# Residue replacements in a nanobody against a DUF4240 protein

The target was the DUF4240 domain-containing protein of Mitsuaria sp. WAJ17.

Target sequence: MSEDQFWALIDAARREAGDNLDERVSALGRQLHALSLEGIQAFQNQYDRCIHQAYRWDLWGAAYLMNGGCSDDGFLYFCHWLISEGRARFQATLADPDSLAEIPRRDYFDLELFAYEAPKAFEAKGGGELERDYNIELATPEGEEWDEDELPKLFPRLAAKYAS

Starting nanobody, numbered sequentially: EVQLVESGGGLVQAGGSLRLSCAASGSIISENPMRWYRQAPGKQRELVASINPLGIIYYVDSVKGRFTISRDNAENTLYLQMNSLKPEDTAVYYCWDDPRRRGSPGYWGQGTQVTVSS

Predicted complex (target, then binder):
């Protein structure tokens, strides 16, 4: 599965569901069930790559501002939400996390369930346990670790929008 | 400080029902991811159900259709309605509140014992 094919599935789920996050999860699940076991594994390999690209201190800082704090698990769930927003938003955020200020405000940014659709489809089709990279949480995020009081300086647009 | 107090556990016959409560203070449960866990004797603590601030709910397969997680924002209380209880549901049940802080293990209640007899 190419990167373009991967994002075509994600973008299609977003187009179908719009701002309804439960529907994004369901839409992705339907698309994955249409794939072969090899196709689902290839999708998961691209998905793991996206999580590694997002596993950065600066994105965690953005999530911290947007969610009013962000635990280790909270950051991973935020990354799942970010992927679900589609290719254009994902790439823009990697280039400049402060650009997330352009997204309409939500009370909370979390789509943990999006991560489960590939493993569920793989098991349902008789594949057993899907191969995934479980070691992301053991790695140190890329970039410079921040202090909470530095975040408004690092992300002025997000701070203006979400700071209490 | 965050405090979580579970209640509503007890002894019940198989097929029966219980409603667990988790009263929270020091945090606003509608603003945090909340979960129920359980731990049977000699076993690891396991996730039972979760609800996030958007109202997105997850259940483990063993309890789907029998258990319902909910919250009352006015009372700042998380609930677990447990129907069609089985002896395998016997455990100490814990609620958990996401601290929204780096490196924090979260806030746990002290637990409430649920015992299901055949």
């Amino acid at each position: 599965m190419s990167e373009d094919q991967f994002w075509a599935l994600i973008d299609a789920a977003r187009r179908e569901a719009g701002d309804n996050l439960d529907e994004r999860v369901s839409a992705l699940g339907r698309q994955l069930h249409a794939l072969s076991l090899e196709g689902i594994q290839a999708f998961q390999n691209q998905y793991d790559r996206c999580i590694h690209q997002a596993y950065r201190w600066d994105l965690w800082g953005a999530a911290y501002l947007m969610n009013g704090g962000c635990s280790d698990d909270g950051f991973l769930y935020f990354c799942h939400w970010l992927i679900s927003e589609g290719r254009a938003r994902f790439q823009a955020t990697l280039a400049d996390p402060d650009s997330l200020a352009e997204i309409p405000r939500r009370d909370y940014f979390d789509l943990e369930l999006f991560a489960y659709e590939a493993p569920k489809a793989f098991e349902a089709k008789g594949g057993g346990e899907l191969e995934r990279d479980y070691n992301i949480e053991l790695a140190t995020p890329e970039g410079e670790e921040w202090d909470e009081d530095e975040l408004p300086k690092l992300f002025p647009r997000l701070a203006a929008k979400y700071a209490s | 400080e965050v405090q979580l107090v579970e209640s509503g556990g007890g002894l019940v016959q198989a097929g029966g029902s219980l409603r667990l409560s988790c009263a929270a203070s020091g945090s606003i449960i509608s603003e945090n991811p909340m979960r129920w866990y359980r731990q049977a004797p000699g076993k690891q603590r396991e996730l039972v159900a979760s609800i996030n601030p958007l109202g997105i709910i997850y259940y483990v397969d063993s309890v789907k259709g029998r258990f319902t997680i909910s919250r009352d924002n006015a009372e700042n209380t998380l609930y677990l309605q447990m129907n069609s209880l089985k002896p395998e549901d016997t455990a100490v049940y814990y609620c958990w509140d996401d601290p929204r802080r780096r490196g924090s293990p979260g806030y746990w209640g002290q637990g409430t014992q649920v015992t299901v007899s055949s």

All structures were predicted, and each outcome came from comparing computed interfaces rather than from measurement.

## Round 1: R100Q/R101G

In the binder's CDR3, Arg100 contacted target Gly69 and hydrogen-bonded to the Asn67 and Cys70 backbones, while Arg101 only grazed the target. Scoring R100Q/R101G suggested poorer predicted binding than for the starting design. The variant had no reliable pose, perhaps because Arg100's contacts mattered or glycine loosened the loop.

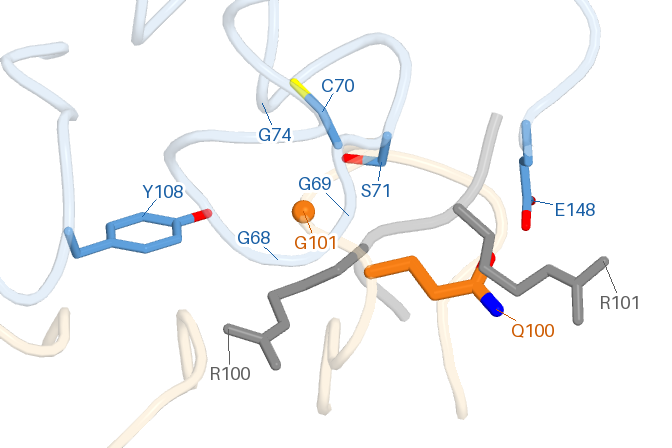
R100Q/R101G overlaid on the earlier pose near target Gly69 and Cys70, with old side chains gray, new ones orange and target residues blue. Each close-up shows one of several predicted models, with close polar atoms joined by dashes; only those that persist from model to model count as bonds in the text.

## Round 2: R102N

Binder Arg102 lay against target Trp57, Trp60 and Trp146 and formed a salt bridge with Glu145. Under R102N, predicted binding was worse. No dependable pose emerged, and the small, polar asparagine probably suited this aromatic pocket poorly.

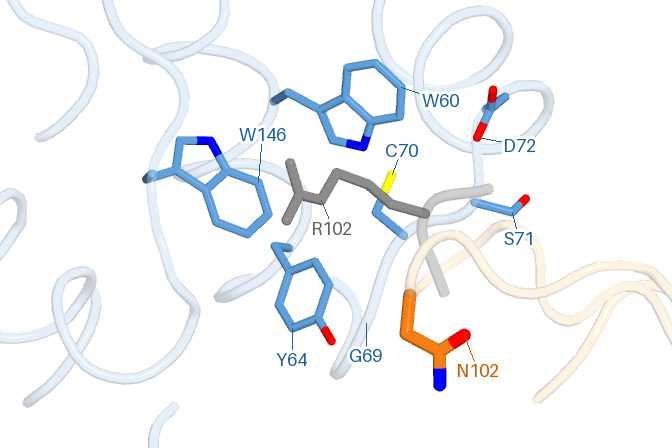
R102N overlaid on the earlier pose near target Trp60 and Trp146.

## Round 3: I56L/R102Y

Binder Ile56, in CDR2, touched target Leu113, while binder Arg102 occupied the tryptophan pocket. With I56L/R102Y swapped in, the nanobody ended up a weaker predicted binder. Its placement was uncertain. A rigid tyrosine ring may have fitted badly, although the leucine could also have contributed.

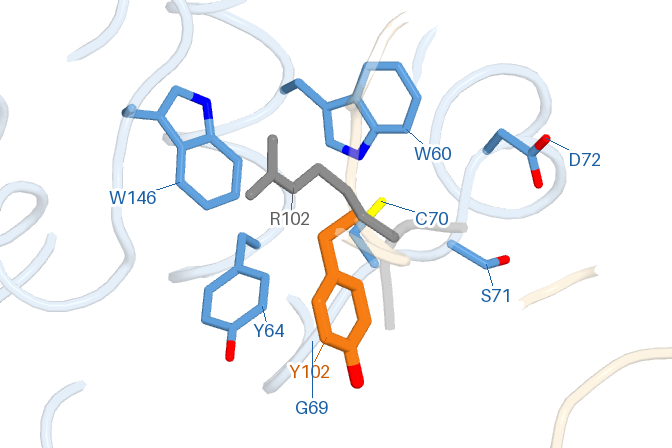
R102Y beside target Trp60, Tyr64 and Trp146.

## Round 4: P33L/R100K

Binder Pro33, in CDR1, rested on target Tyr108, and binder Arg100 held the target backbone around Gly69. Computed affinity following P33L/R100K turned out lower. No trustworthy pose remained. Lysine keeps the charge but may not have reproduced arginine's hydrogen bonding, and leucine may have crowded target Tyr108.

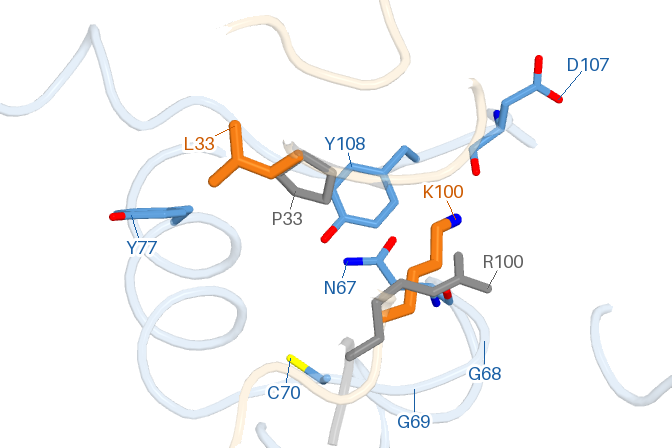
P33L/R100K overlaid on the earlier pose near target Asn67, Gly69 and Tyr108.

## Round 5: R35S/I56V

Binder Arg35, in CDR1, hydrogen-bonded to target Tyr77 and paired with Glu112, while binder Ile56 touched target Leu113. R35S/I56V was expected to lower affinity, leaving the starting design as the incumbent. The variant could not be placed reliably, possibly because the shorter side chains no longer reached their partners.

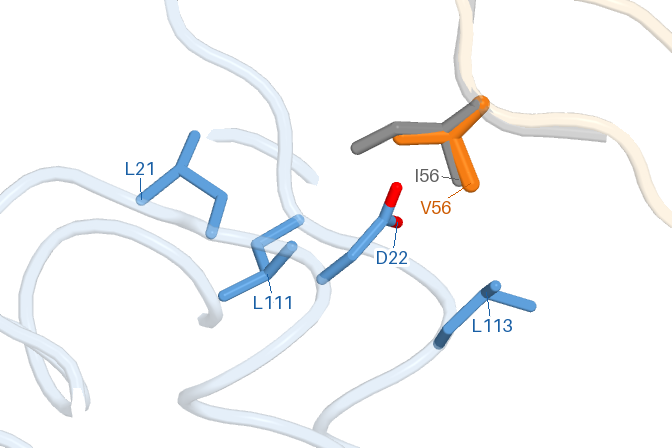
I56V overlaid on the earlier pose near target Leu111 and Leu113.

## Round 6: N52R/R101K

Binder Asn52, in CDR2, brushed target Asp110, and binder Arg101 lightly touched the target around Ser71 and Glu148. Scoring N52R/R101K suggested better predicted binding, and it became the incumbent.

Binder Arg52 formed a salt bridge with target Asp110 and lay against Asp107 and Tyr108. The binder's Leu54 and Gly55 backbones gained hydrogen bonds to target Asp107, as did its Tyr37 to target Glu112. Binder Lys101 stayed peripheral, so a long cation reaching an acidic loop was the likelier cause, though neither replacement was tested alone.

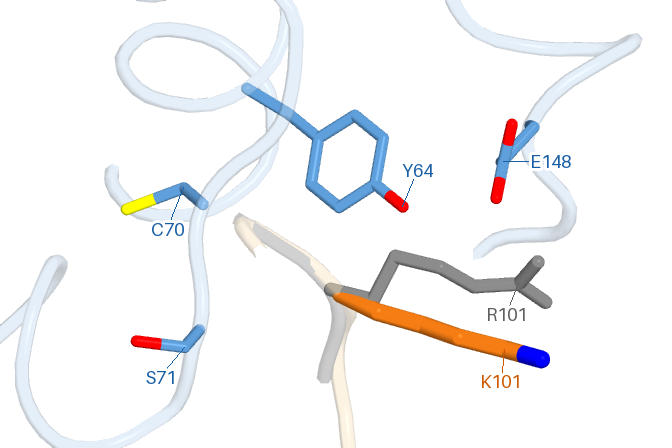
R101K beside target Tyr64, Ser71 and Glu148.

## Round 7: I57T/K101R

Binder Ile57, in CDR2, had no persistent contact, and binder Lys101 skimmed target Tyr64 and Cys70 to Asp72. Under I57T/K101R, predicted binding was better, and both replacements were kept. Neither new residue engaged the target firmly, so their own contacts did not explain the gain. Elsewhere, binder Arg52 added a hydrogen bond to the target's Asp110 backbone, and binder Trp96 met target Asp73.

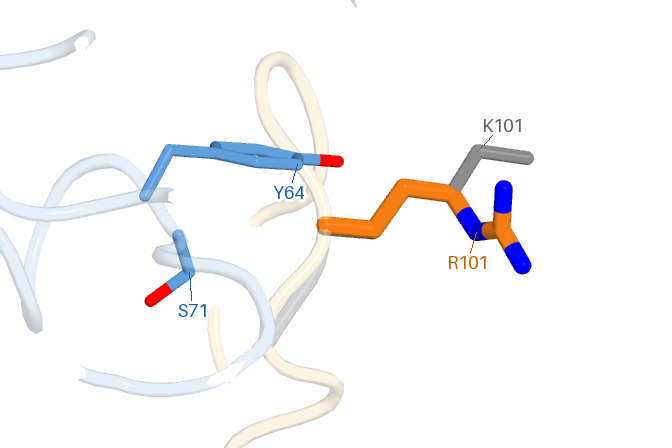
K101R beside target Tyr64 and Ser71.

## Round 8: P53F/R102P

Binder Pro53, in CDR2, rested on target Tyr108, and binder Arg102 bonded to target Glu145 and the Trp146 backbone. Swapping in P53F/R102P gave a weaker predicted binder.

Binder Phe53 still touched target Tyr108, while binder Pro102 met the tryptophans and target Tyr64 without arginine's polar bonds. CDR2 gained a hydrogen bond to the target's Tyr108 backbone but lost its Asp110 salt bridge and backbone bonds to Asp107, suggesting that phenylalanine had shifted the loop.

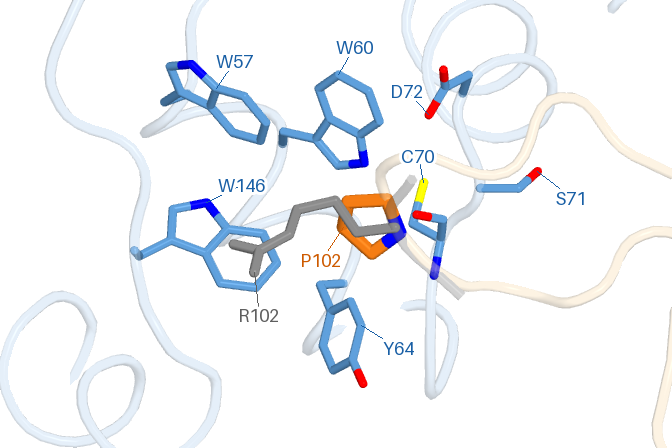
R102P among target Trp57, Trp60, Tyr64 and Trp146.

## Round 9: L54K/R102P

Binder Leu54 contacted target Asp107, and binder Arg102 filled the tryptophan pocket. Modelled affinity following L54K/R102P turned out far lower. Binder Lys54 kept leucine's contacts but approached target Arg105, and binder Pro102 again lacked the bridge to target Glu145. Charge repulsion and lost polar bonds may both have counted.

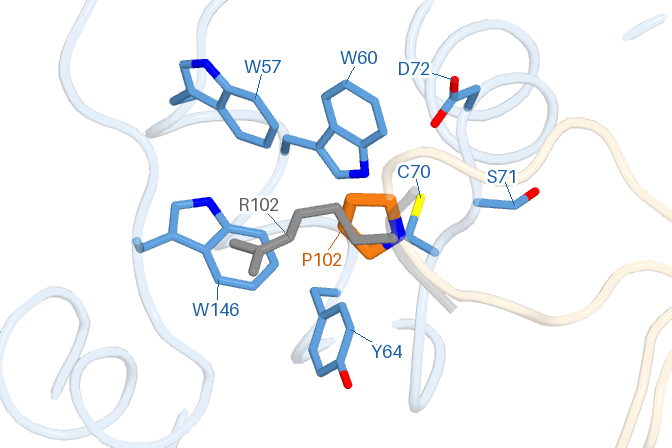
R102P near target Trp57, Trp60 and Asp72.

## Round 10: R102P

Binder Arg102, the partner of target Glu145 and Trp146, was next replaced alone. R102P was expected to lower affinity greatly. No credible pose was found, suggesting that in this background proline's packing could not make up for arginine's polar bonds.

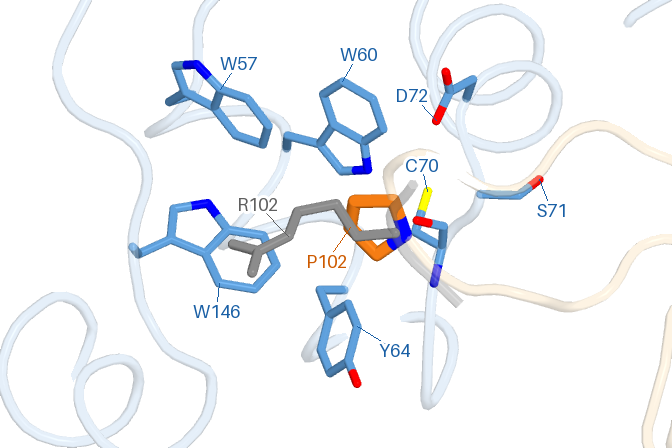
R102P beside target Trp60, Tyr64 and Trp146.

## Round 11: R35P/R102P

Binder Arg35 now touched target Tyr77 and paired with Asp110 and Glu112, while binder Arg102 remained among the tryptophans. Scoring R35P/R102P suggested better predicted binding, and the pair was carried forward.

Binder Pro35 made no lasting contact, and binder Pro102 nestled against target Trp57, Trp60, Tyr64 and Trp146. Because R102P alone had fared so badly, R35P accounted for the reversal, although the contacts did not show how. Proline at 35 may have altered the binder's shape or seating so that the ring at 102 fitted the aromatic pocket.

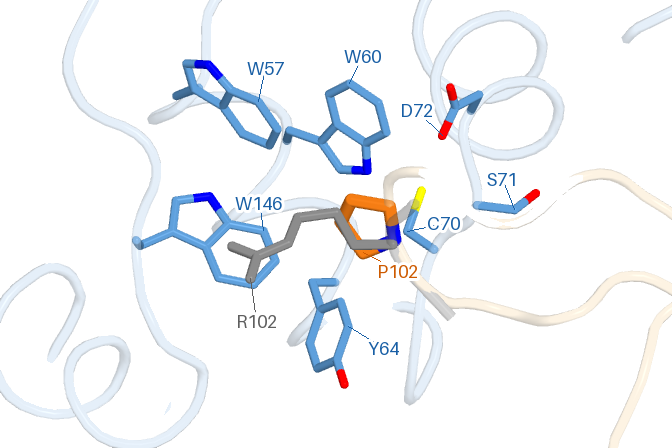
R102P with target Trp57, Trp60, Tyr64 and Trp146.

## Round 12: R52N/R101I

Binder Arg52 paired with target Asp110, and binder Arg101 now bonded to target Tyr64 and Glu148. Under R52N/R101I, predicted binding was far worse. The pose became uncertain, plausibly because each replacement removed a salt bridge to the acidic surface.

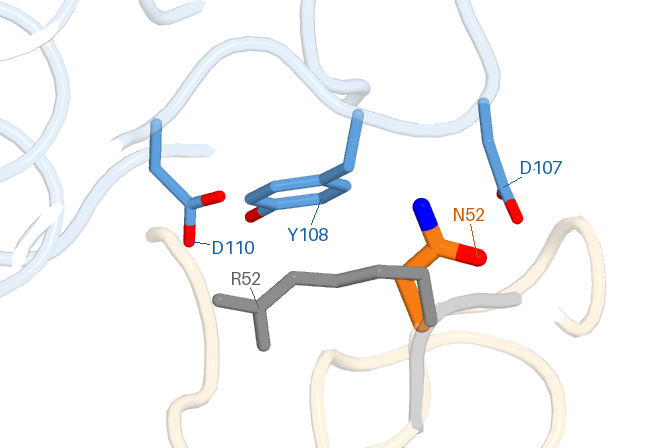
R52N overlaid on the earlier pose near target Asp107, Tyr108 and Asp110.

## Round 13: D98H/P102W

In CDR3, Asp98 hydrogen-bonded to target Ser71, and binder Pro102 sat in the aromatic pocket. With D98H/P102W swapped in, the nanobody ended up a much weaker predicted binder. It lacked a dependable pose. Tryptophan may have overfilled the pocket, or histidine may have broken the hydrogen bond.

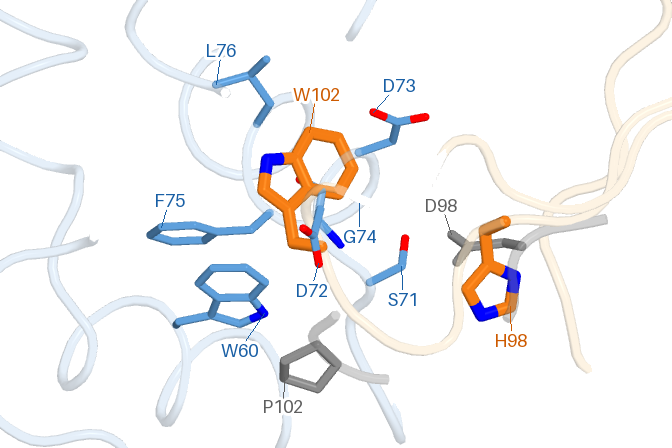
D98H/P102W overlaid on the earlier pose near target Trp60, Ser71 and Asp73.

## Round 14: G103Y

Binder Gly103, in CDR3, made a backbone hydrogen bond to target Asp72. Computed affinity following G103Y turned out higher, giving a new incumbent. The tyrosine preserved that bond and lay against target Trp57 and Glu145, probably covering surface that glycine had left exposed.

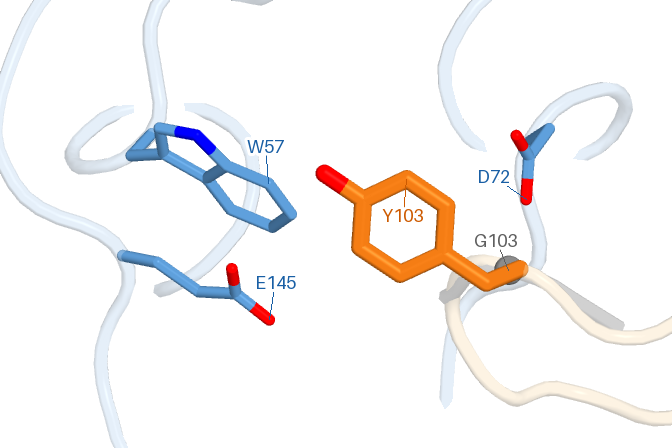
G103Y beside target Trp57, Asp72 and Glu145.

## Round 15: Y58L/S104T

Binder Tyr58, in CDR2, lay against target Leu21 and Asp22, while binder Ser104, in CDR3, grazed target Asp72. Y58L/S104T was expected to raise affinity and was retained.

Both new residues touched the target only lightly. However, the binder's framework gained a salt bridge from Lys43 to target Glu123, and its Glu46 and Leu47 engaged target Tyr116. The smaller leucine may have let the framework settle closer, though its effect was not separated from threonine's.

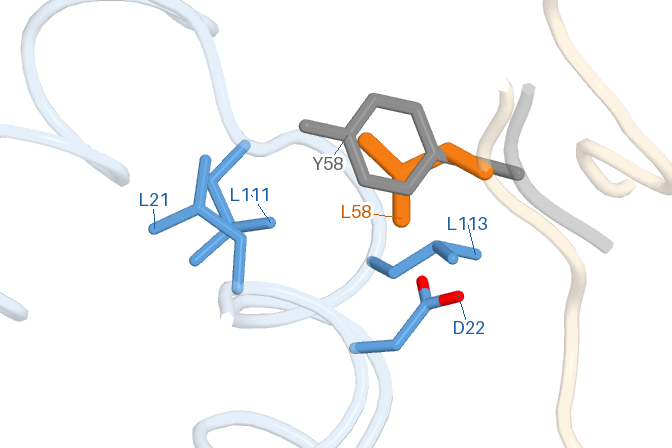
Y58L beside target Leu21, Asp22, Leu111 and Leu113.

## Round 16: I56Y/R101Y

Binder Ile56 now contacted target Asp107, and binder Arg101 held target Tyr64 and Glu148. Scoring I56Y/R101Y suggested far poorer predicted binding. No reliable complex emerged. Tyrosine could not supply the salt bridge at 101 and may have been too bulky at 56.

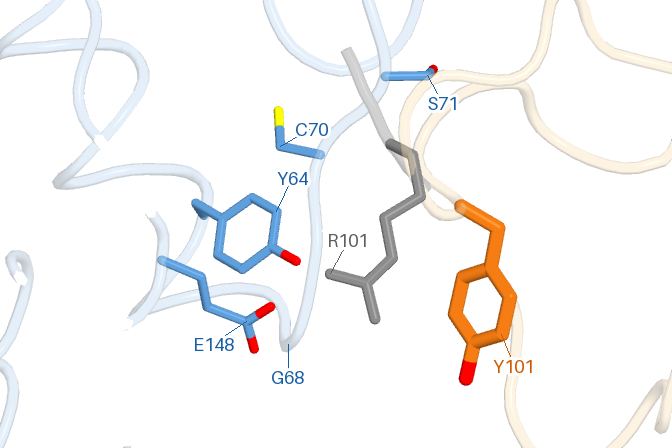
R101Y overlaid on the earlier pose near target Tyr64 and Glu148.

## Round 17: P53Y/D98Q

Binder Pro53 touched target Tyr108, and binder Asp98 bonded to target Ser71. Under P53Y/D98Q, modelled binding was far worse. The binder's position was unresolved. An aromatic ring may again have disturbed CDR2, or the longer glutamine may have misplaced the hydrogen bond.

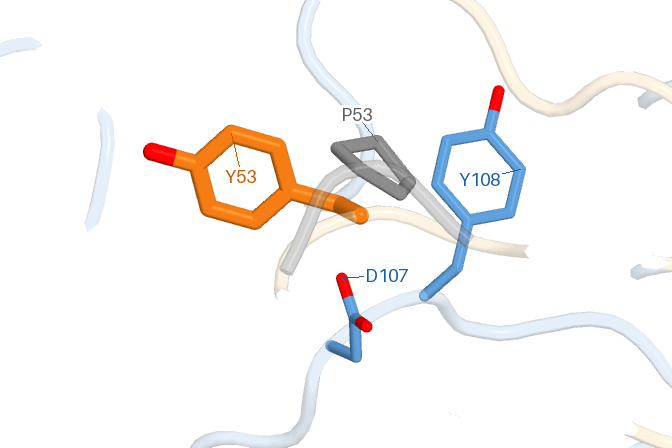
P53Y overlaid on the earlier pose near target Asp107 and Tyr108.

## Round 18: W96L/R100F

In CDR3, Trp96 rested on target Asp73, and binder Arg100 held the target backbone from Gly68 to Cys70. Swapping in W96L/R100F gave a much weaker predicted binder. No convincing pose remained, perhaps because leucine offered less surface and phenylalanine's side chain could not donate hydrogen bonds.

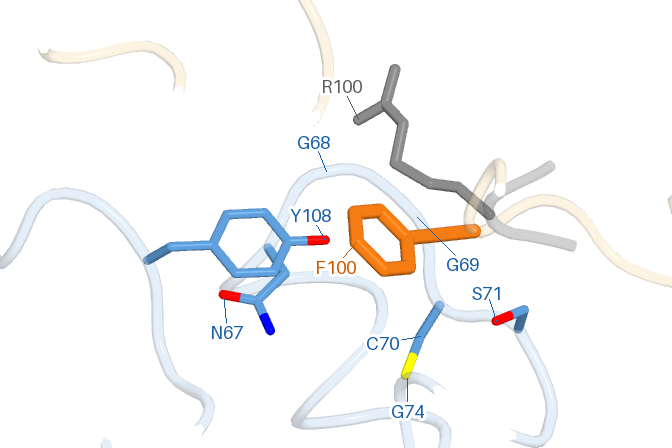
R100F overlaid on the earlier pose near target Gly68, Gly69 and Cys70.

## R35P/N52R/I57T/Y58L/R102P/G103Y/S104T

The incumbent from round 15 was the best design overall, with a confidently modelled interface and far better predicted binding than the start.

Final sequence: EVQLVESGGGLVQAGGSLRLSCAASGSIISENPMPWYRQAPGKQRELVASIRPLGITLYVDSVKGRFTISRDNAENTLYLQMNSLKPEDTAVYYCWDDPRRPYTPGYWGQGTQVTVSS

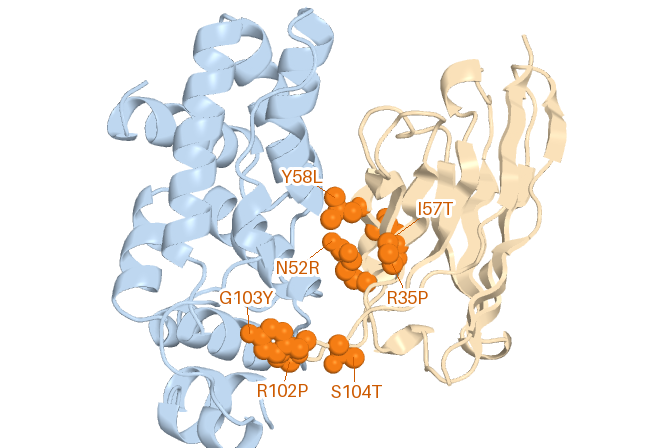
The whole final complex, with the target pale blue, the binder pale orange and side chains that differ from the start as orange spheres.

The predictions favored binder arginines at 52 and 101, facing target Asp110 and Glu148, and at 100, against the backbone of the target's Gly68 to Cys70 loop. The target's aromatic pocket was best served by binder Tyr103 and Pro102, although that proline was favored only alongside Pro35. Without that partner, arginine was the best residue tried at 102.

The favored binder also kept Pro33 and Pro53 on target Tyr108, its CDR2 backbone on target Asp107, Trp96 on target Asp73 and Asp98 on target Ser71. Its framework engaged target Glu112, Tyr116 and Glu123, with added contacts appearing when Leu58 and Thr104 entered the binder together.

The predictions disfavored removing the binder's arginines at 52, 100 or 101, replacing its Asp98, placing aromatic rings at 53, 56 or 102, and putting a positive charge at 54 near target Arg105. Most of these cautions came from paired replacements, so each position's share remained uncertain.